Student: The target is a carrier domain-containing protein from Chitinophaga, possibly just one domain of it: MIDTQKFLQEFKEQYVDGEATGMTMDSEFKKFPSWDSLTAISLLAEIKYRYNVDIEEDELNGCSRVADVYHLIEKKIAHA

The starting binder is a nanobody: QVQLQESGGGLVQAGGSLRLSCTVSGRILVLSAMGWFRQAAGKGREFVAAMFPLLGTTYHTDSVKGRFTISKDSAKNTMYLQMNSLKPEDTAVYYCAHKRRSLEYEDLANADNWGQGTQVTVSS

Predicted starting complex, target first:
Amino acid sequence: MIDTQKFLQEFKEQYVDGEATGMTMDSEFKKFPSWDSLTAISLLAEIKYRYNVDIEEDELNGCSRVADVYHLIEKKIAHA
Amino acid sequence: QVQLQESGGGLVQAGGSLRLSCTVSGRILVLSAMGWFRQAAGKGREFVAAMFPLLGTTYHTDSVKGRFTISKDSAKNTMYLQMNSLKPEDTAVYYCAHKRRSLEYEDLANADNWGQGTQVTVSS
């Protein structure tokens, strides 16, 4: 089980400094100011590095809240 | 959060070699740039070399190409600059630098983090 506070901090780190302030597990991450293709690439690369989980672009597109990405990662870990 | 510490500088004869180390405390994002700059007395800080972990690529400024090699040991969280065939004009304070969310070495001029620097002096 991934520590949710650590996961949230790691998620926020993919954004431009100061542009993810106030983000929580329930936040809609695509609505934060510096969400773009670079942020998405950074996030997916970091998830692969930290959790050894491959998330496809269409799977990420199906997520809206930070918690959705967290649960997707845990689901993939459980089926690995 | 990320802190960088250089080591390995010193006095060396022309033609000699040194290996600089940049030890990283904290986490480096996969989408980042790491690199080396140098500053000779009375001059501006100039780019030396960069590496990009995501792409697996490196860049070296023309004046050091073939003589300097940037590399990383991920197990030790340490970046290196191997400097061979040193010349008196390589004398400078060498700084390591880190920039998040970067795929271009030019971004390192505005790095998020800098080390404190290590002196390299090349005597003739």

Where do they meet?

Tutor: At a site comprising the target's helical residues E13, Q14, L38, T39, I41, S42, A45, E46, Y49 and R50, and loop residues Y15 and D17. The nanobody, numbered sequentially, makes contact through CDR1 and CDR3. All complexes here are models, and the binding outcomes are predicted from them, not measured.

Student: Mutations are all in the binder, and each round is compared with the parent, the best design so far. How does L29Y with R101M look for binding?

Tutor: Poor; predicted binding deteriorates. In CDR1, L29 rests against target E13. In CDR3, R101 hydrogen-bonds to the target's Q14 backbone and T39, touches V16 and L38, and forms a salt bridge with D36. Methionine cannot supply those polar bonds, a plausible cost, though the variant has no reliable pose.

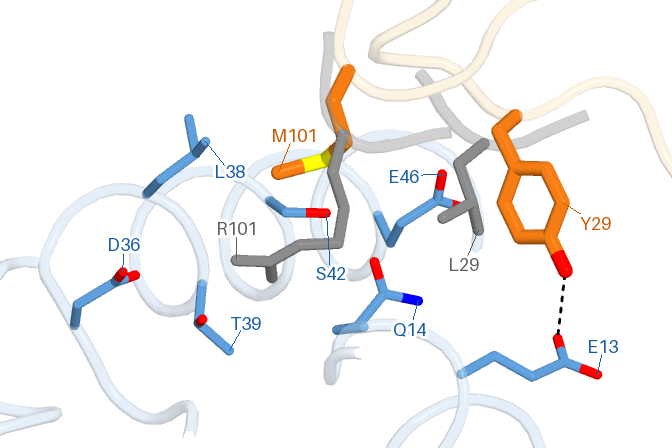
R101M and L29Y near target E13, Q14, D36 and T39, with old side chains gray, new ones orange and target residues blue. These views use one predicted model apiece and draw its polar contacts as dashes; some don't hold up in repeat predictions, and the text doesn't count them.

Student: Are R27D and R101Q tolerated without loss of affinity?

Tutor: No, predicted affinity falls. CDR1's R27 lies near the target's similarly charged R50, so aspartate might seem attractive. But glutamine gives up the charge at 101, and the pair yields no dependable placement.

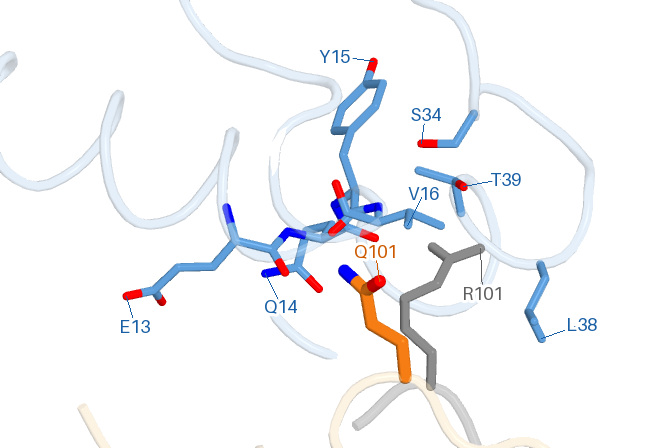
R101Q, laid onto the parent's pose, near target Q14, L38 and T39.

Student: True or false: R27Q with R101G changes binding very little.

Tutor: False; modelled binding deteriorates. Glutamine removes the like charge near R50, while glycine deletes the side chain reaching T39 and D36. The pose is uncertain, but the altered 101 is common to these losses.

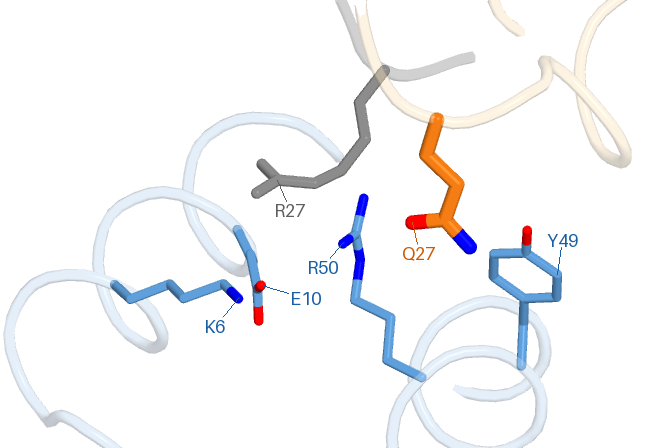
R27Q, laid onto the parent's pose, near target E10, Y49 and R50.

Student: Tag L29G with E104S: better, worse or tie.

Tutor: A predicted tie, so the parent stays. G29 leaves target E13 and only grazes E46, and CDR3 position 104 makes no lasting contact either way. Binder R27 gains a salt bridge with E46, while L54 meets Y49 and L103 meets L38, perhaps compensating.

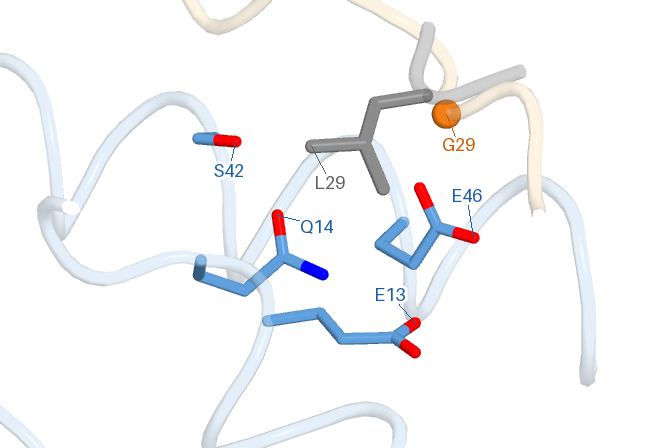
L29G near target E13, Q14 and E46.

Student: Would R100I with R101Y hurt how this binder sticks?

Tutor: Yes, it's predicted to hurt. Binder R100 forms a salt bridge with target D17, and R101 with D36. Neither replacement can pair with an acid, which may be why no convincing pose emerges.

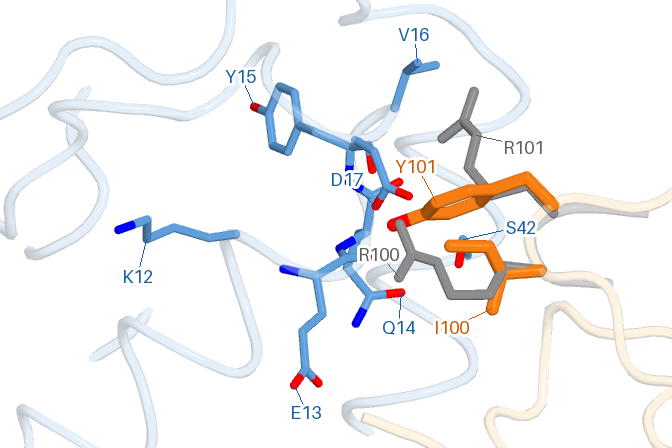
R101Y and R100I, laid onto the parent's pose, near target Q14, V16 and D17.

Student: How does R27D with L29F look?

Tutor: Poor; computed binding weakens, even with R101 intact. Aspartate near the target's acidic E13 and E46 could be unwelcome, or phenylalanine too bulky where leucine touches E13. Without a trustworthy pose, the cause stays open.

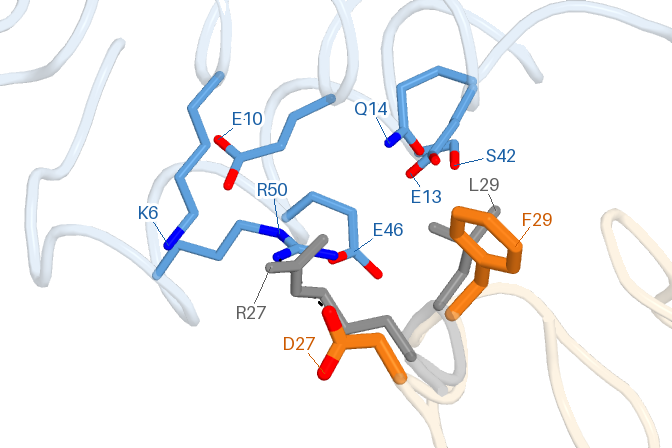
R27D and L29F near target E13, E46 and R50.

Student: Are R27K and R101K tolerated?

Tutor: Yes, and predicted affinity even improves, making this the new parent. K27 remains near R50 but now leans on target E13. K101 keeps the hydrogen bonds to the Q14 backbone and T39 and lies along L38, T39 and S42, giving up V16 and D36. Binder R100 trades its D17 salt bridge for a bond to the Q14 backbone. Lysine's slimmer tip may fit better while retaining the charge, but neither mutation can take sole credit.

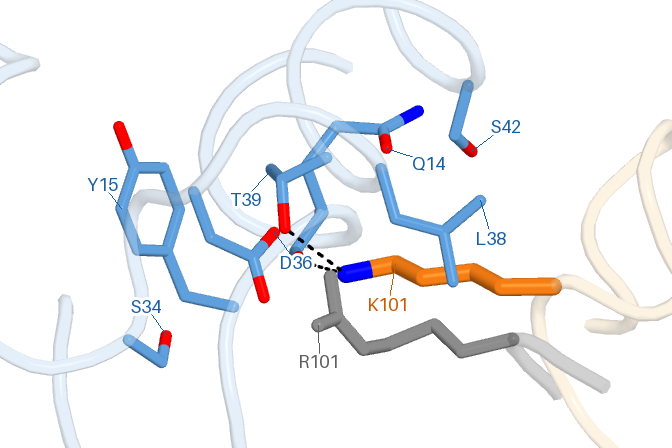
R101K near target Q14, L38, T39 and S42.

Student: True or false: K101R with Y105F changes binding very little.

Tutor: False; predicted binding deteriorates sharply, and the pose becomes unreliable. CDR3's Y105 has no persistent target contact, so suspicion falls on replacing K101 beside Q14 and T39. Still, Y105 could help shape the loop.

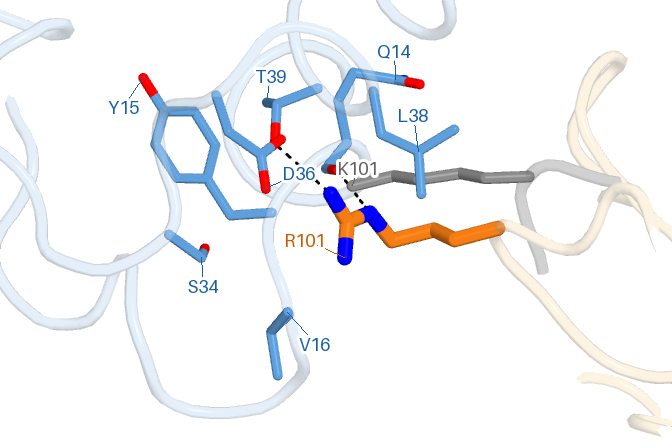
K101R near target Q14, D36, L38 and T39.

Student: Tag L31I with K101A.

Tutor: Worse, by a wide predicted margin. CDR1's L31 nestles against target I41 and S42, where isoleucine's branching might fit differently. Alanine cannot make K101's side-chain hydrogen bonds. The model finds no firm placement to separate those effects.

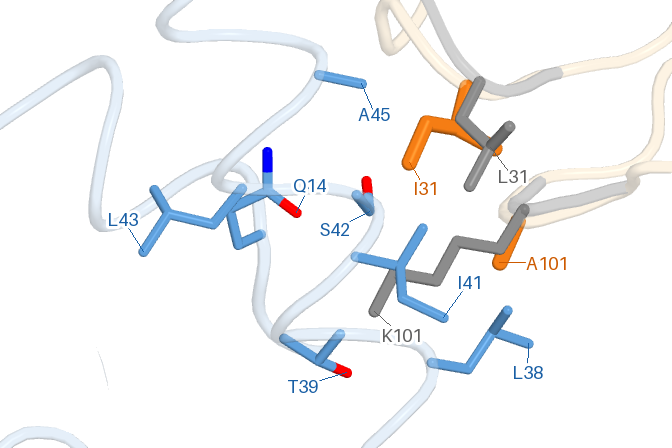
L31I and K101A, laid onto the parent's pose, near target Q14, T39, I41 and S42.

Student: Would L29Q with L54I hurt?

Tutor: No, likely no real effect on predicted binding, and neither is kept. Q29 exchanges leucine's contact with target E13 and Q14 for a hydrogen bond to the E13 backbone and contact with E46. In CDR2, position 54 shifts from target A45 to Y49. Binder R100 loses its bond to Q14, so gains and losses may cancel.

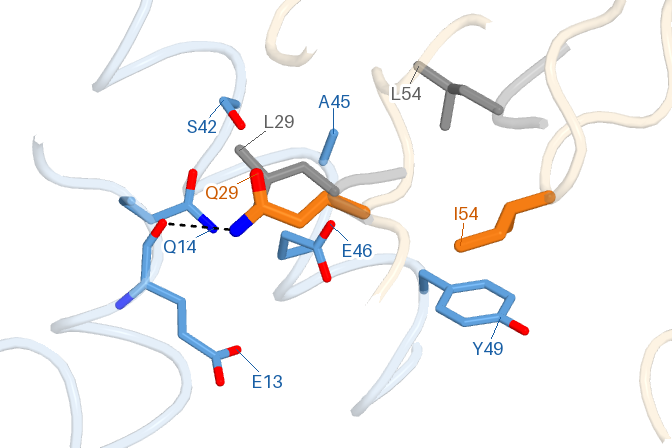
L29Q and L54I near target E13, A45, E46 and Y49.

Student: How does L29G with K101R look?

Tutor: Very poor; modelled binding drops steeply, with no credible pose. Glycine removes the side chain touching E13 and Q14, but it appeared in an earlier tie. That points toward the return to arginine: although it gives a pose in the starting design, it seems to suit this parent badly.

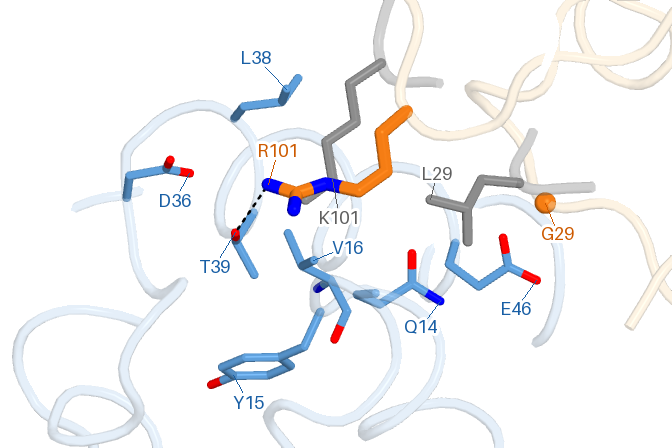
K101R and L29G near target Q14, L38, T39 and E46.

Student: Are V30P and R100K tolerated?

Tutor: No, predicted affinity is reduced. CDR1's V30 sits against target A45, E46 and Y49, and its backbone hydrogen-bonds to E46. Proline keeps the packing but, having no backbone NH, loses the bond. K100 keeps arginine's bond to the E13 backbone, swaps Q14 for Y15 and adds a D17 salt bridge. The lost bond at 30 is a plausible culprit, though it isn't isolated.

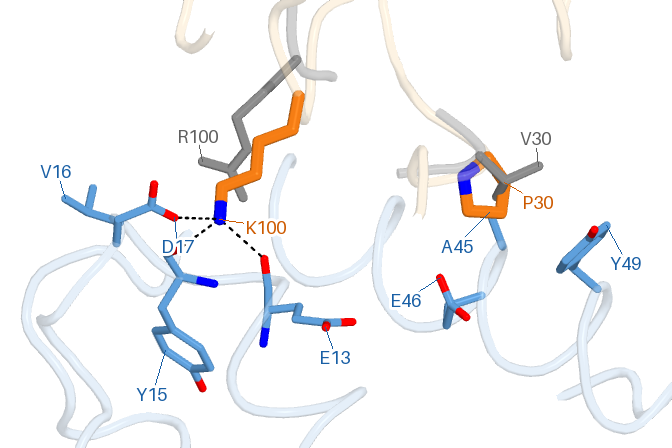
V30P and R100K near target E13, D17, E46 and Y49.

Student: True or false: L54Y with R100M changes binding very little.

Tutor: False; predicted binding improves, and this becomes the parent. Position 54 moves from target A45 to Y49, where a tyrosine ring offers a broad surface to another aromatic. M100 merely brushes Q14, losing arginine's bonds to the E13 and Q14 backbone. That suggests the tyrosine drives the gain, though the mutations come together.

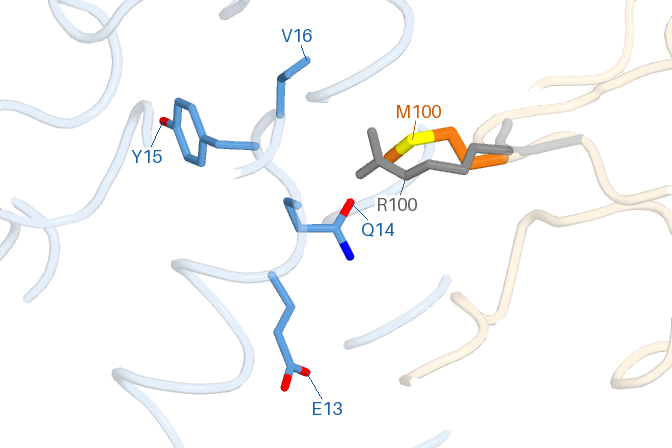
R100M near target E13, Q14 and Y15.

Student: Tag M100R with S102A.

Tutor: Better in the predictions, so both carry forward. The restored R100 replaces a glancing contact with Q14 by a hydrogen bond to the target's E13 backbone, which methionine's side chain cannot donate. CDR3 position 102 has no steady contact before or after, so contacts don't explain any contribution it makes.

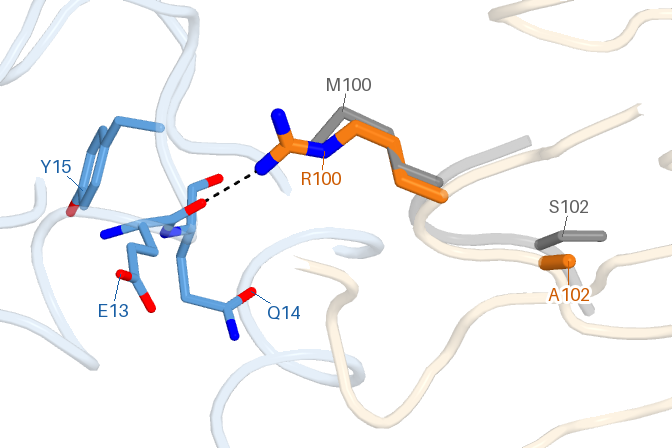
M100R and S102A near target E13, Q14 and Y15.

Student: Would V30I with K101A hurt?

Tutor: Yes, it's predicted to hurt badly. I30 keeps the E46 backbone bond and touches E46 and Y49, but loses A45. A101 reaches only L38, dropping the bonds to Q14 and T39. Binder Y54 also leaves Y49, and R100 loses its E13 bond. New contacts from binder V2, L29 and R100 to target D17, E46 and Y15, respectively, apparently cannot compensate.

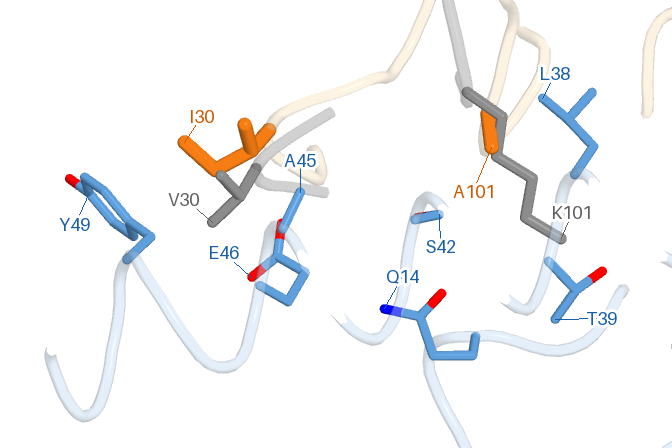
V30I and K101A near target Q14, L38, T39 and E46.

Student: How does L31M with K101S look?

Tutor: Very poor; computed binding falls heavily. M31 keeps target I41 and S42 and adds A45, which binder V30 loses. S101 touches L38 and hydrogen-bonds to S42, but no longer bonds to Q14 or T39, and R100 lets go of E13. Serine is probably too short to replace lysine.

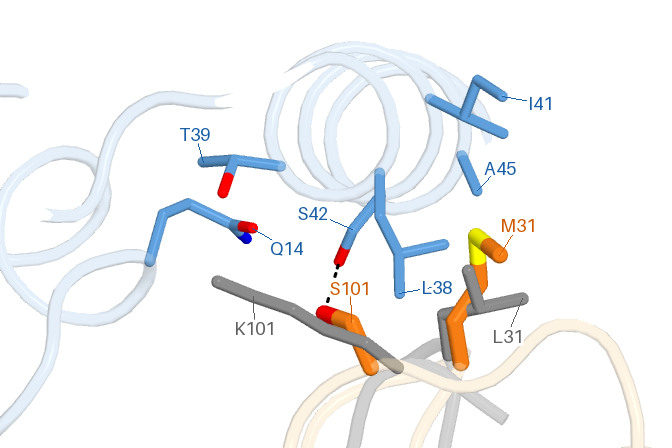
K101S and L31M near target L38, T39, I41 and S42.

Student: Which design comes out best overall?

Tutor: The parent from the M100R and S102A round. It differs from the start by R27K, L54Y, R101K and S102A, has a confidently modelled interface, and is predicted to bind far better. Its sequence is: QVQLQESGGGLVQAGGSLRLSCTVSGKILVLSAMGWFRQAAGKGREFVAAMFPYLGTTYHTDSVKGRFTISKDSAKNTMYLQMNSLKPEDTAVYYCAHKRKALEYEDLANADNWGQGTQVTVSS

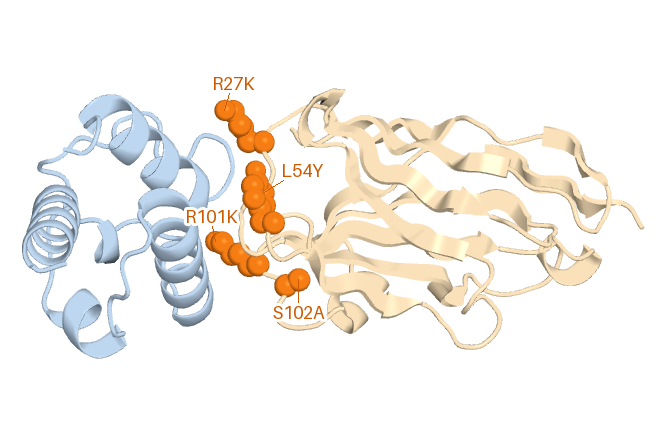
The whole final complex, with the target pale blue, the binder pale orange and side chains that differ from the start as orange spheres.

Student: So what does this target want from a binder?

Tutor: Above all, the predictions favor lysine at binder 101, long enough to lie along target L38, T39 and S42 and donate hydrogen bonds to Q14 and T39. Every variant replacing it fares far worse, though always alongside another mutation. Beside it, they favor R100 bonding to the E13 backbone; the starting salt bridges to D17 and D36 appear dispensable.

In CDR1, they favor K27 against E13, V30 against A45, E46 and Y49 with its backbone NH available, and L31 against I41 and S42. Position 29 seems more forgiving, with glycine and glutamine each appearing in a tie. In CDR2, they favor an aromatic Y54 against Y49. Binder L103 on L38 and framework Q1 bonding to D17 complete the interface.

They argue against short or uncharged residues at 101, or reverting it to arginine, and more tentatively against proline at 30, aspartate at 27 and aromatics at 29.